Researcher: The target is an acyl carrier protein from Actinomycetes: MTQVMSNRMNELREVVAEVLEVEPEEITETSHFVDDHDADSLRAIEILARLEKMYKIEIPQTELPKMENLRAVHDVVKQYAGWQD

The starting nanobody, numbered sequentially along its chain, is: EVQLVESGGGLVQPGGSLRLSCAASGFDFDLSDMSWVRQAPGKGLEWVAVIKFWLGKKDYVDSVKGRFTISRDNAKKSLYLQMNSLRAEDTAVYYCARKQYTLRGGEIYEDTVRGQGTLVTVSS

Structure prediction before any mutation:
Amino acid sequence: MTQVMSNRMNELREVVAEVLEVEPEEITETSHFVDDHDADSLRAIEILARLEKMYKIEIPQTELPKMENLRAVHDVVKQYAGWQD
Amino acid sequence: EVQLVESGGGLVQPGGSLRLSCAASGFDFDLSDMSWVRQAPGKGLEWVAVIKFWLGKKDYVDSVKGRFTISRDNAKKSLYLQMNSLRAEDTAVYYCARKQYTLRGGEIYEDTVRGQGTLVTVSS
């Protein structure tokens, strides 16, 4: 994992933790937002809104069903923000 | 046009079962939270159950837990409520409801639509 990827992953963890009202340390790359952190559909939309504002991108709501954990969030944001590894 | 059409209500004895259906059209069912709400005679609306579009989370009012099961079929654009061990206090008009979130210009909007209802009567 490059330093740029680690910084981006940390940014995503902080945003998601703030929306889900949990400590960032509770969120791993694979912890399930609903099963492990009790998230719901409003929280999903709030996460999307924060990501769009933070990275100045548009992410279709049709992407939400696959955004079940932090790794999936990273992959979606990478696609729409054009991140390079 | 958004439409929600409930069916499956009727007269049933205490302890019996009914399955309610709701046919949905005119909106993106797959991205909508779907609920059942009910109104007993002379009472206000009571939320009964929800199934979230995001990752399928379900929740129920305490009085129906273990007896009712909410489910959805996105391919058929249909919502269901399986009602078992019915009691007299379950007598009500049952409504299908849709909540949809829209993100526009950084703001979250929500919109709720309710169907016409189907009557469930639990009586001897």

Every structure and binding outcome here comes from a prediction, and none from a measurement.

What does D33N in the binder's CDR1 do?

Modeller: Predicted binding is greatly reduced. D33 hydrogen-bonds to target S41, and with asparagine there the model cannot place the nanobody reliably. The two side chains are similar in size, which suggests that the charged carboxylate is a better partner for the serine. The starting design remains the current lead.

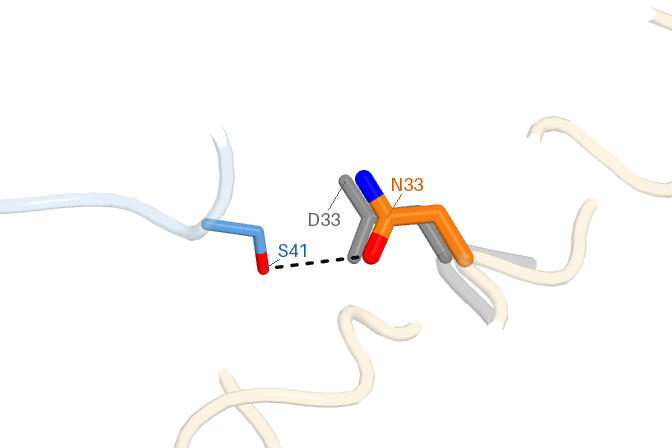
D33N beside target S41, with the old side chain in gray, the new one in orange and the target in blue. Throughout, dashed lines are the polar contacts of just the one model drawn; the description keeps to bonds found in a majority of the models.

Researcher: What about L103N in CDR3?

Modeller: Predicted affinity is about the same. Leucine rests against target L48 and A49, whereas asparagine only grazes A49 and E52. Elsewhere, binder W54 picks up target V34. The leucine's packing seems dispensable in this setting, but the mutation is not kept.

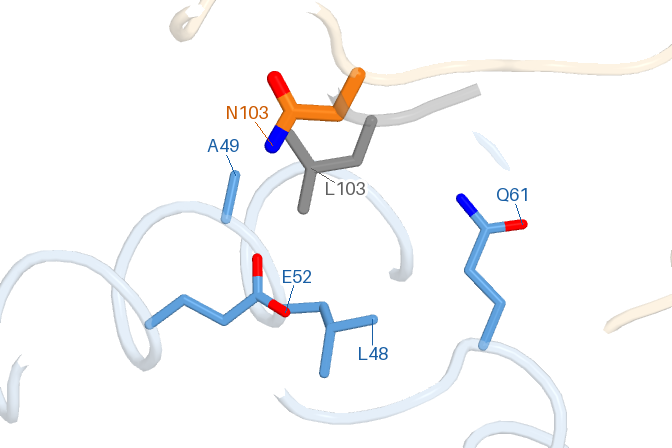
L103N with target L48, A49, E52 and Q61.

Researcher: And D33Q together with W54L in CDR2?

Modeller: This mutant is far less likely to bind, by the model. In the current lead, W54 packs against target F33, A39, D40, S41, A44 and L64. It also hydrogen-bonds to the L64 backbone and, through its own backbone, to S41. The mutant has no dependable pose. Shrinking that ring or disturbing the bond from binder D33 to target S41 could each be responsible, and neither mutation is retained.

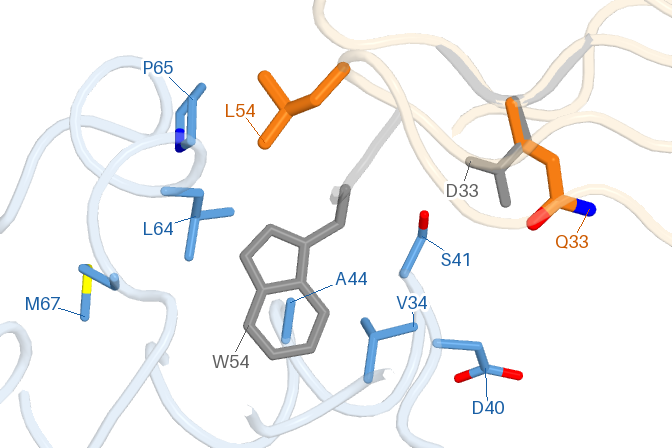
W54L and D33Q laid onto the earlier design's pose, near target D40, S41, A44 and L64.

Researcher: How do F53Q and K57F, both in CDR2, fare?

Modeller: They bring a large predicted loss. Binder F53 lies against target S41 and L64, while K57 touches target V34 and forms a salt bridge with D38. The pair removes both an aromatic contact and a charge suited to an acidic loop. The mutant's placement is too uncertain to say which matters more, and the current lead stands.

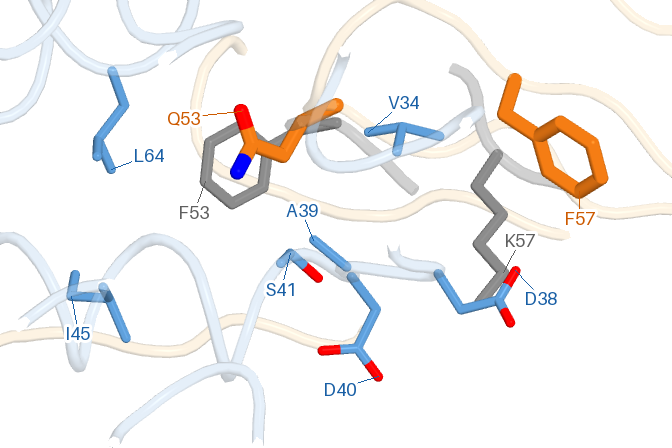
F53Q and K57F with target residues including V34, D38, S41 and L64.

Researcher: What happens with K52G in the same loop?

Modeller: Predicted binding is improved. The lysine's salt bridge with target D40 disappears, and glycine only brushes S41. However, binder F53 gains a backbone hydrogen bond to target S41, and binder K57 now packs against D40. Removing the long side chain may let the loop settle more favorably, outweighing the salt bridge. K52G is carried forward.

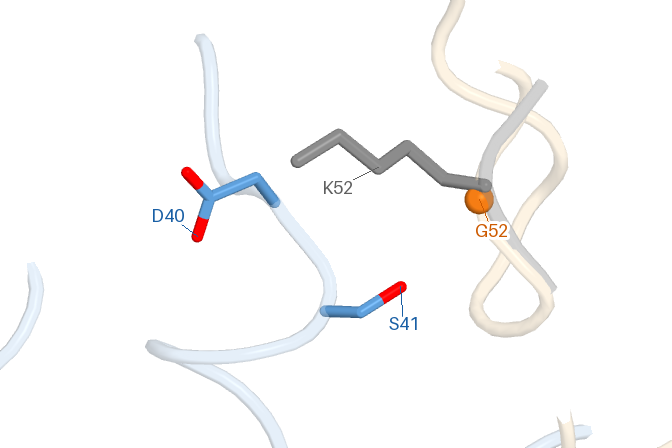
K52G beside target D40 and S41.

Researcher: On that background, what do L55F in CDR2 and L103I in CDR3 do?

Modeller: The mutant is predicted to bind more tightly. F55 keeps the leucine's contacts with target H32, V34 and E68 and adds P65. I103 keeps target L48 and A49 and adds I45. Binder W54 gains target V34 but loses D40, binder I108 gains target A49, and binder Y101 loses target S41. Broader nonpolar packing plausibly helps, though neither mutation can be credited alone. Both join the current lead.

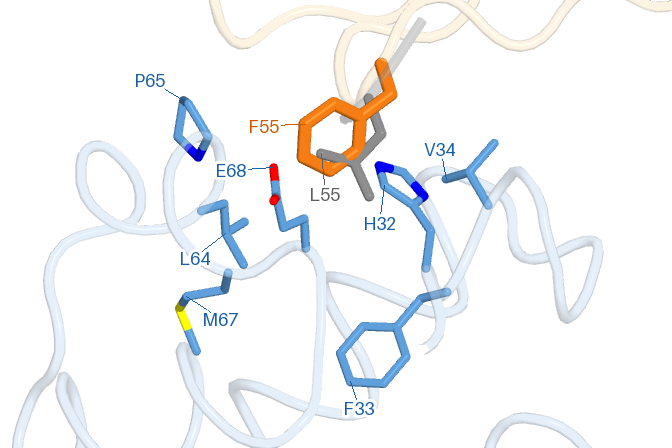
L55F with target residues including H32, V34, P65 and E68.

Researcher: What does W54F do in CDR2?

Modeller: It gives a predicted gain. Phenylalanine retains target F33, V34, S41 and A44, along with the backbone hydrogen bond to S41. It trades A39 and L64, including the bond to the L64 backbone, for D40 and M67. Binder L31 also reaches target P65, while binder K57 loses its packing against D38. The smaller aromatic ring may fit this site better, even without tryptophan's hydrogen-bond donor. The current lead now carries K52G, W54F, L55F and L103I.

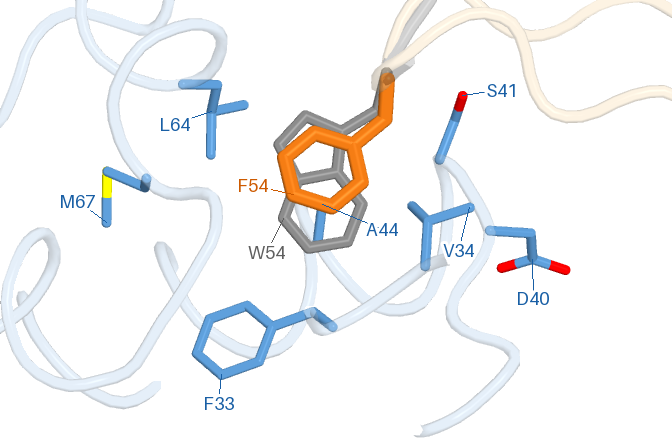
W54F among target F33, V34, D40, S41, A44, L64 and M67.

Researcher: How about I108Y in CDR3?

Modeller: Predicted binding is essentially unchanged. Isoleucine covers L42, I45, E46 and A49 on a target helix. Tyrosine gives up A49 and adds a hydrogen bond to E46, while binder I103 gains packing and a backbone hydrogen bond with target Q61. The new polar bonds may do little more than replace bonds to water. I108 stays.

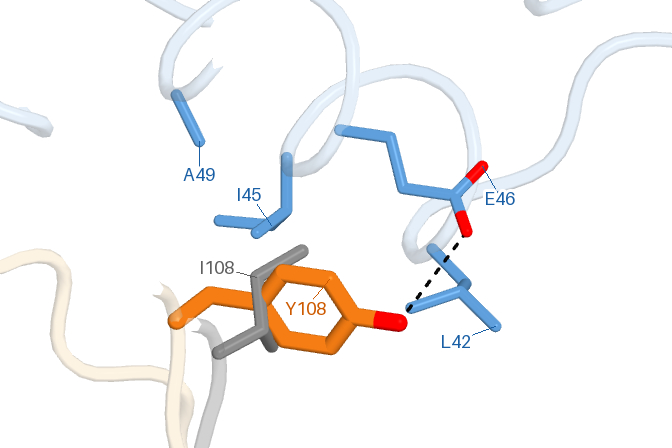
I108Y with target L42, I45, E46 and A49.

Researcher: And F54L combined with G106A in CDR3?

Modeller: Predicted affinity is much lower. Leucine touches only target L64 and P65, abandoning the phenylalanine's contacts around S41 and A44. Binder positions 53 and 54 both lose their backbone bonds to S41, and binder L31 loses target P65. G106 scarcely reaches target A49, whereas alanine meets target K53. Loss of the aromatic ring looks the likelier cause, although G106A may contribute. Neither is kept.

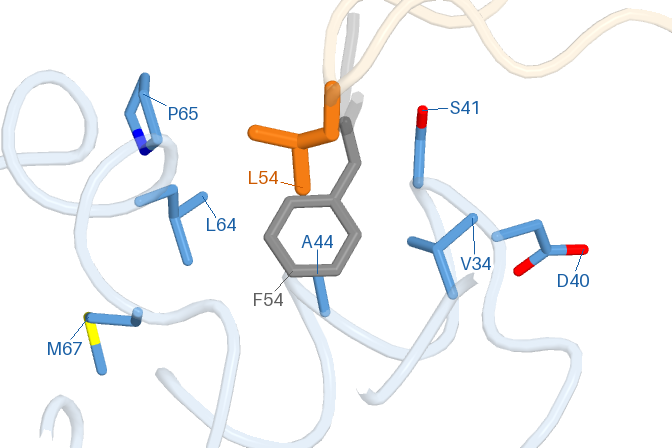
F54L with target residues including S41, A44, L64 and P65.

Researcher: What comes of D33S with F55L in the binder?

Modeller: The model makes this mutant much less likely to bind. Serine has no lasting target contact, so the aspartate's bond to target S41 is gone. L55 holds target H32, V34 and E68, but both it and binder L31 lose P65, while binder F54 gains target L64. Earlier leads tolerate L55, and D33N alone is very costly, so I suspect mainly D33S. The current lead is unaltered.

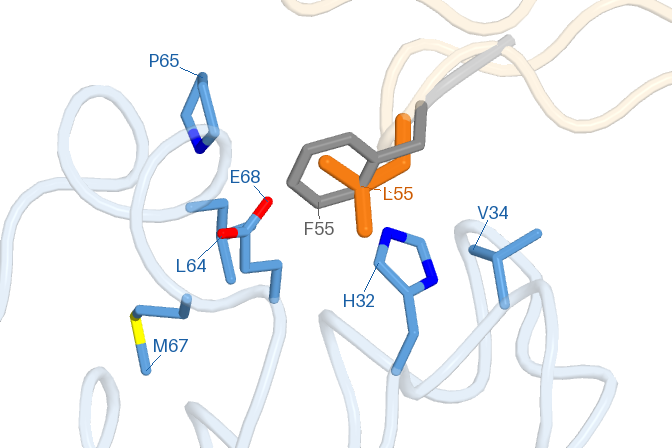
F55L with target residues including H32, V34, P65 and E68.

Researcher: What about Y101T and T102S in CDR3?

Modeller: Predicted binding falls sharply. Y101 packs against target L42 and I45, and threonine keeps only I45, although the backbone hydrogen bond to target Q61 survives. Binder position 102 just skims Q61 with either residue. A large side chain covering L42 may be important, but this modest contact change does not fully explain so large a drop. Both mutations are set aside.

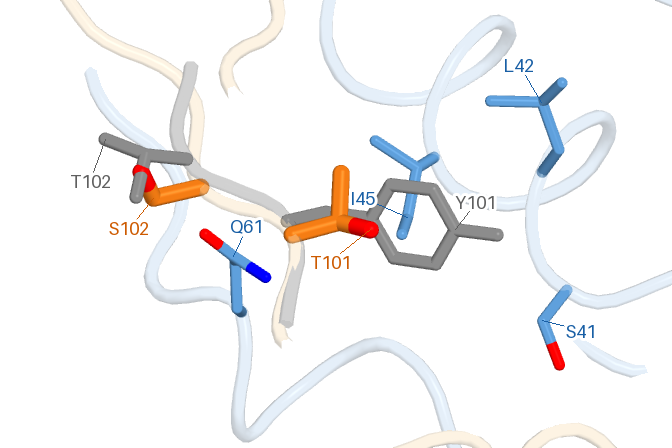
Y101T and T102S with target S41, L42, I45 and Q61.

Researcher: What does the binder mutation F55G do?

Modeller: That mutant is predicted to bind more weakly. The ring spans target H32, V34, P65 and E68, while glycine makes only a glancing contact with V34. Binder K57 also loses V34, and binder F54 gains target L64. The lost packing is a likely cause, perhaps along with a more flexible loop, so F55 stays.

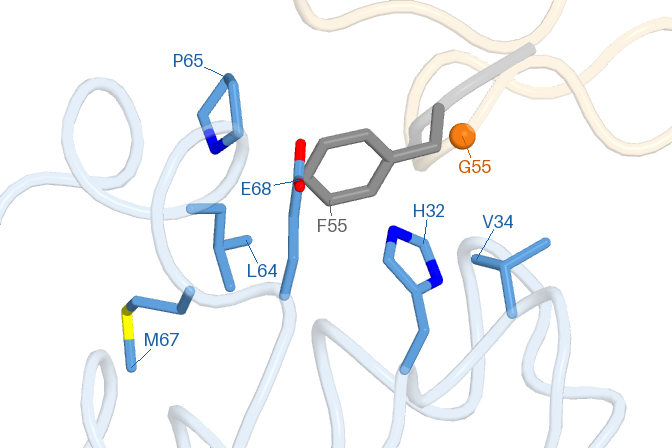
F55G near target H32, V34, P65 and E68.

Researcher: How do I103F and I108L fare in CDR3?

Modeller: Together they give a predicted loss. Position 103 keeps target I45 and A49 but exchanges L48 for E46. Position 108 retains L42 and lets go of I45, E46 and A49. Binder Y101 also loses its backbone bond to target Q61. Both replacements are hydrophobic, so shape seems to matter along this helix, though their effects cannot be separated. The current lead keeps both isoleucines.

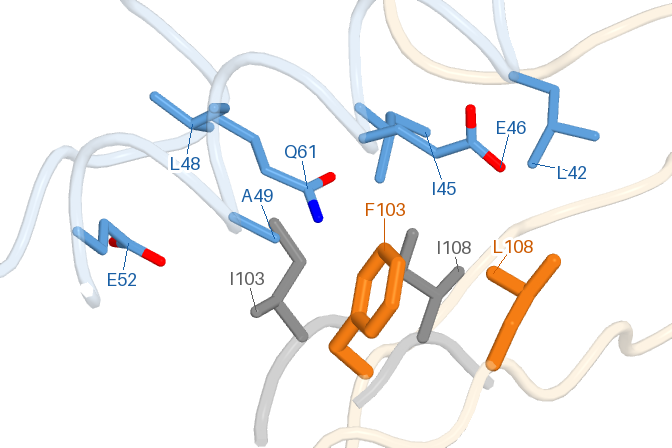
I103F and I108L with target residues including L42, I45, E46, L48 and A49.

Researcher: And F55R with T102S in the binder?

Modeller: Predicted affinity is lower. Arginine still packs against target H32 and V34, hydrogen-bonds to H32 and forms salt bridges with D35 and E68, but it loses P65. Binder F54 adds target L64 and E68, and position 102 remains at the fringe of target Q61. The salt bridges may not repay the cost of ordering and desolvating arginine, although T102S could share the blame. Neither is adopted.

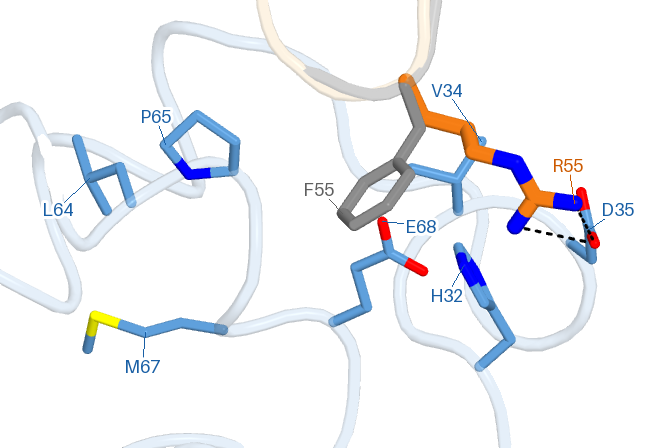
F55R with target residues including H32, V34, D35 and E68.

Researcher: What happens with Y101F in CDR3?

Modeller: There is no appreciable predicted change. Phenylalanine preserves the packing against target L42 and I45 and the backbone bond to Q61. The tyrosine hydroxyl therefore appears unnecessary, consistent with the ring doing the work. The current lead keeps Y101.

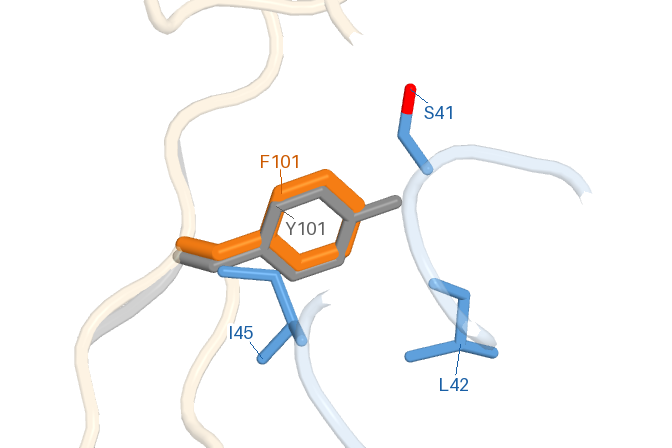
Y101F beside target S41, L42 and I45.

Researcher: What about I108V in that loop?

Modeller: By the model, it is about as likely to bind as the current lead. Valine holds target I45 and E46 but no longer reaches L42 or A49, which suggests that those contacts add little from this position. It is not carried forward.

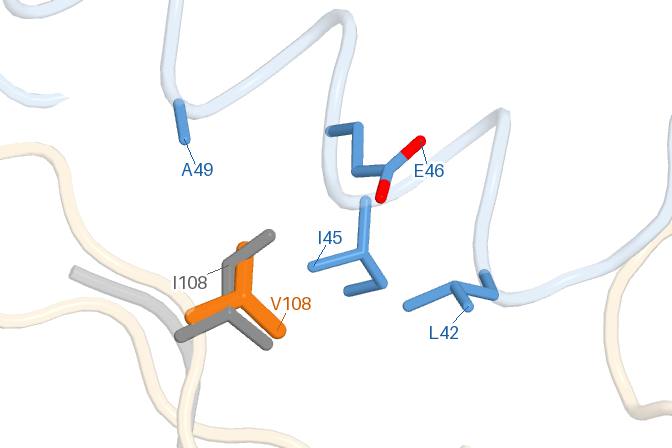
I108V with target L42, I45, E46 and A49.

Researcher: And S32A in CDR1 with E110S in CDR3?

Modeller: Predicted binding stays roughly level. Binder position 32 has no persistent target contact as serine or alanine, and E110S removes only a faint touch on target L42. Both positions appear peripheral, and neither mutation is kept.

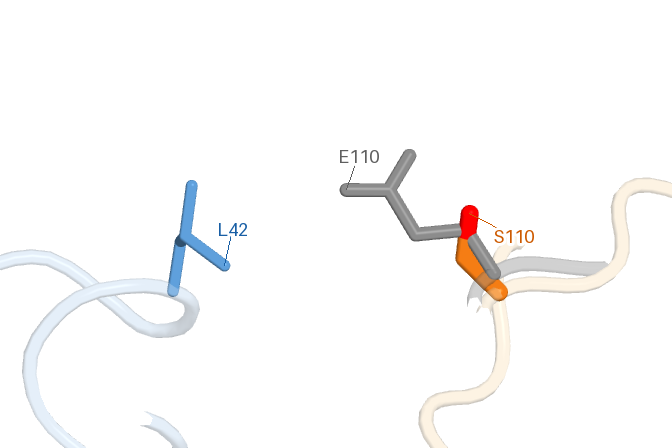
E110S near target L42.

Researcher: Which design comes out best overall?

Modeller: The nanobody carrying K52G, W54F, L55F and L103I has a confidently modelled interface and is predicted to bind far more tightly than the start. Its sequence is: EVQLVESGGGLVQPGGSLRLSCAASGFDFDLSDMSWVRQAPGKGLEWVAVIGFFFGKKDYVDSVKGRFTISRDNAKKSLYLQMNSLRAEDTAVYYCARKQYTIRGGEIYEDTVRGQGTLVTVSS

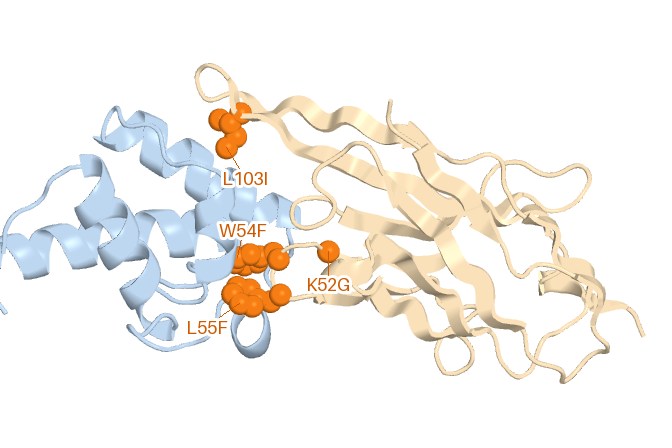
The whole final complex, with the target in pale blue, the binder in pale orange and side chains that differ from the start as orange spheres.

Researcher: What does this target want from a binder?

Modeller: The predictions favor hydrogen bonds to target S41, surrounded by aromatic packing. Binder D33 and the backbones of F53 and F54 supply those bonds. Phenylalanine is preferred to tryptophan at 54, and F55 covers target H32, V34, P65 and E68. Glycine does better than lysine at binder position 52, while K57 pairs with target D38 and L31 rests on target Q61, T62 and P65.

Along the target helix from L42 to A49, the favored design presents an aromatic ring at binder position 101, where tyrosine and phenylalanine both serve, and isoleucines at 103 and 108. Those two positions allow some latitude: 108 accepts valine or tyrosine, and 103 tolerates asparagine in the starting design.

The predictions argue against replacing binder D33 or stripping the side chain from 55. They also disfavor losing the rings at 53, 54 or 101, or the charge at 57, though that evidence comes from paired mutations. Extra salt bridges or hydrogen bonds do not guarantee a predicted gain, so avoid trading well-fitted packing for them.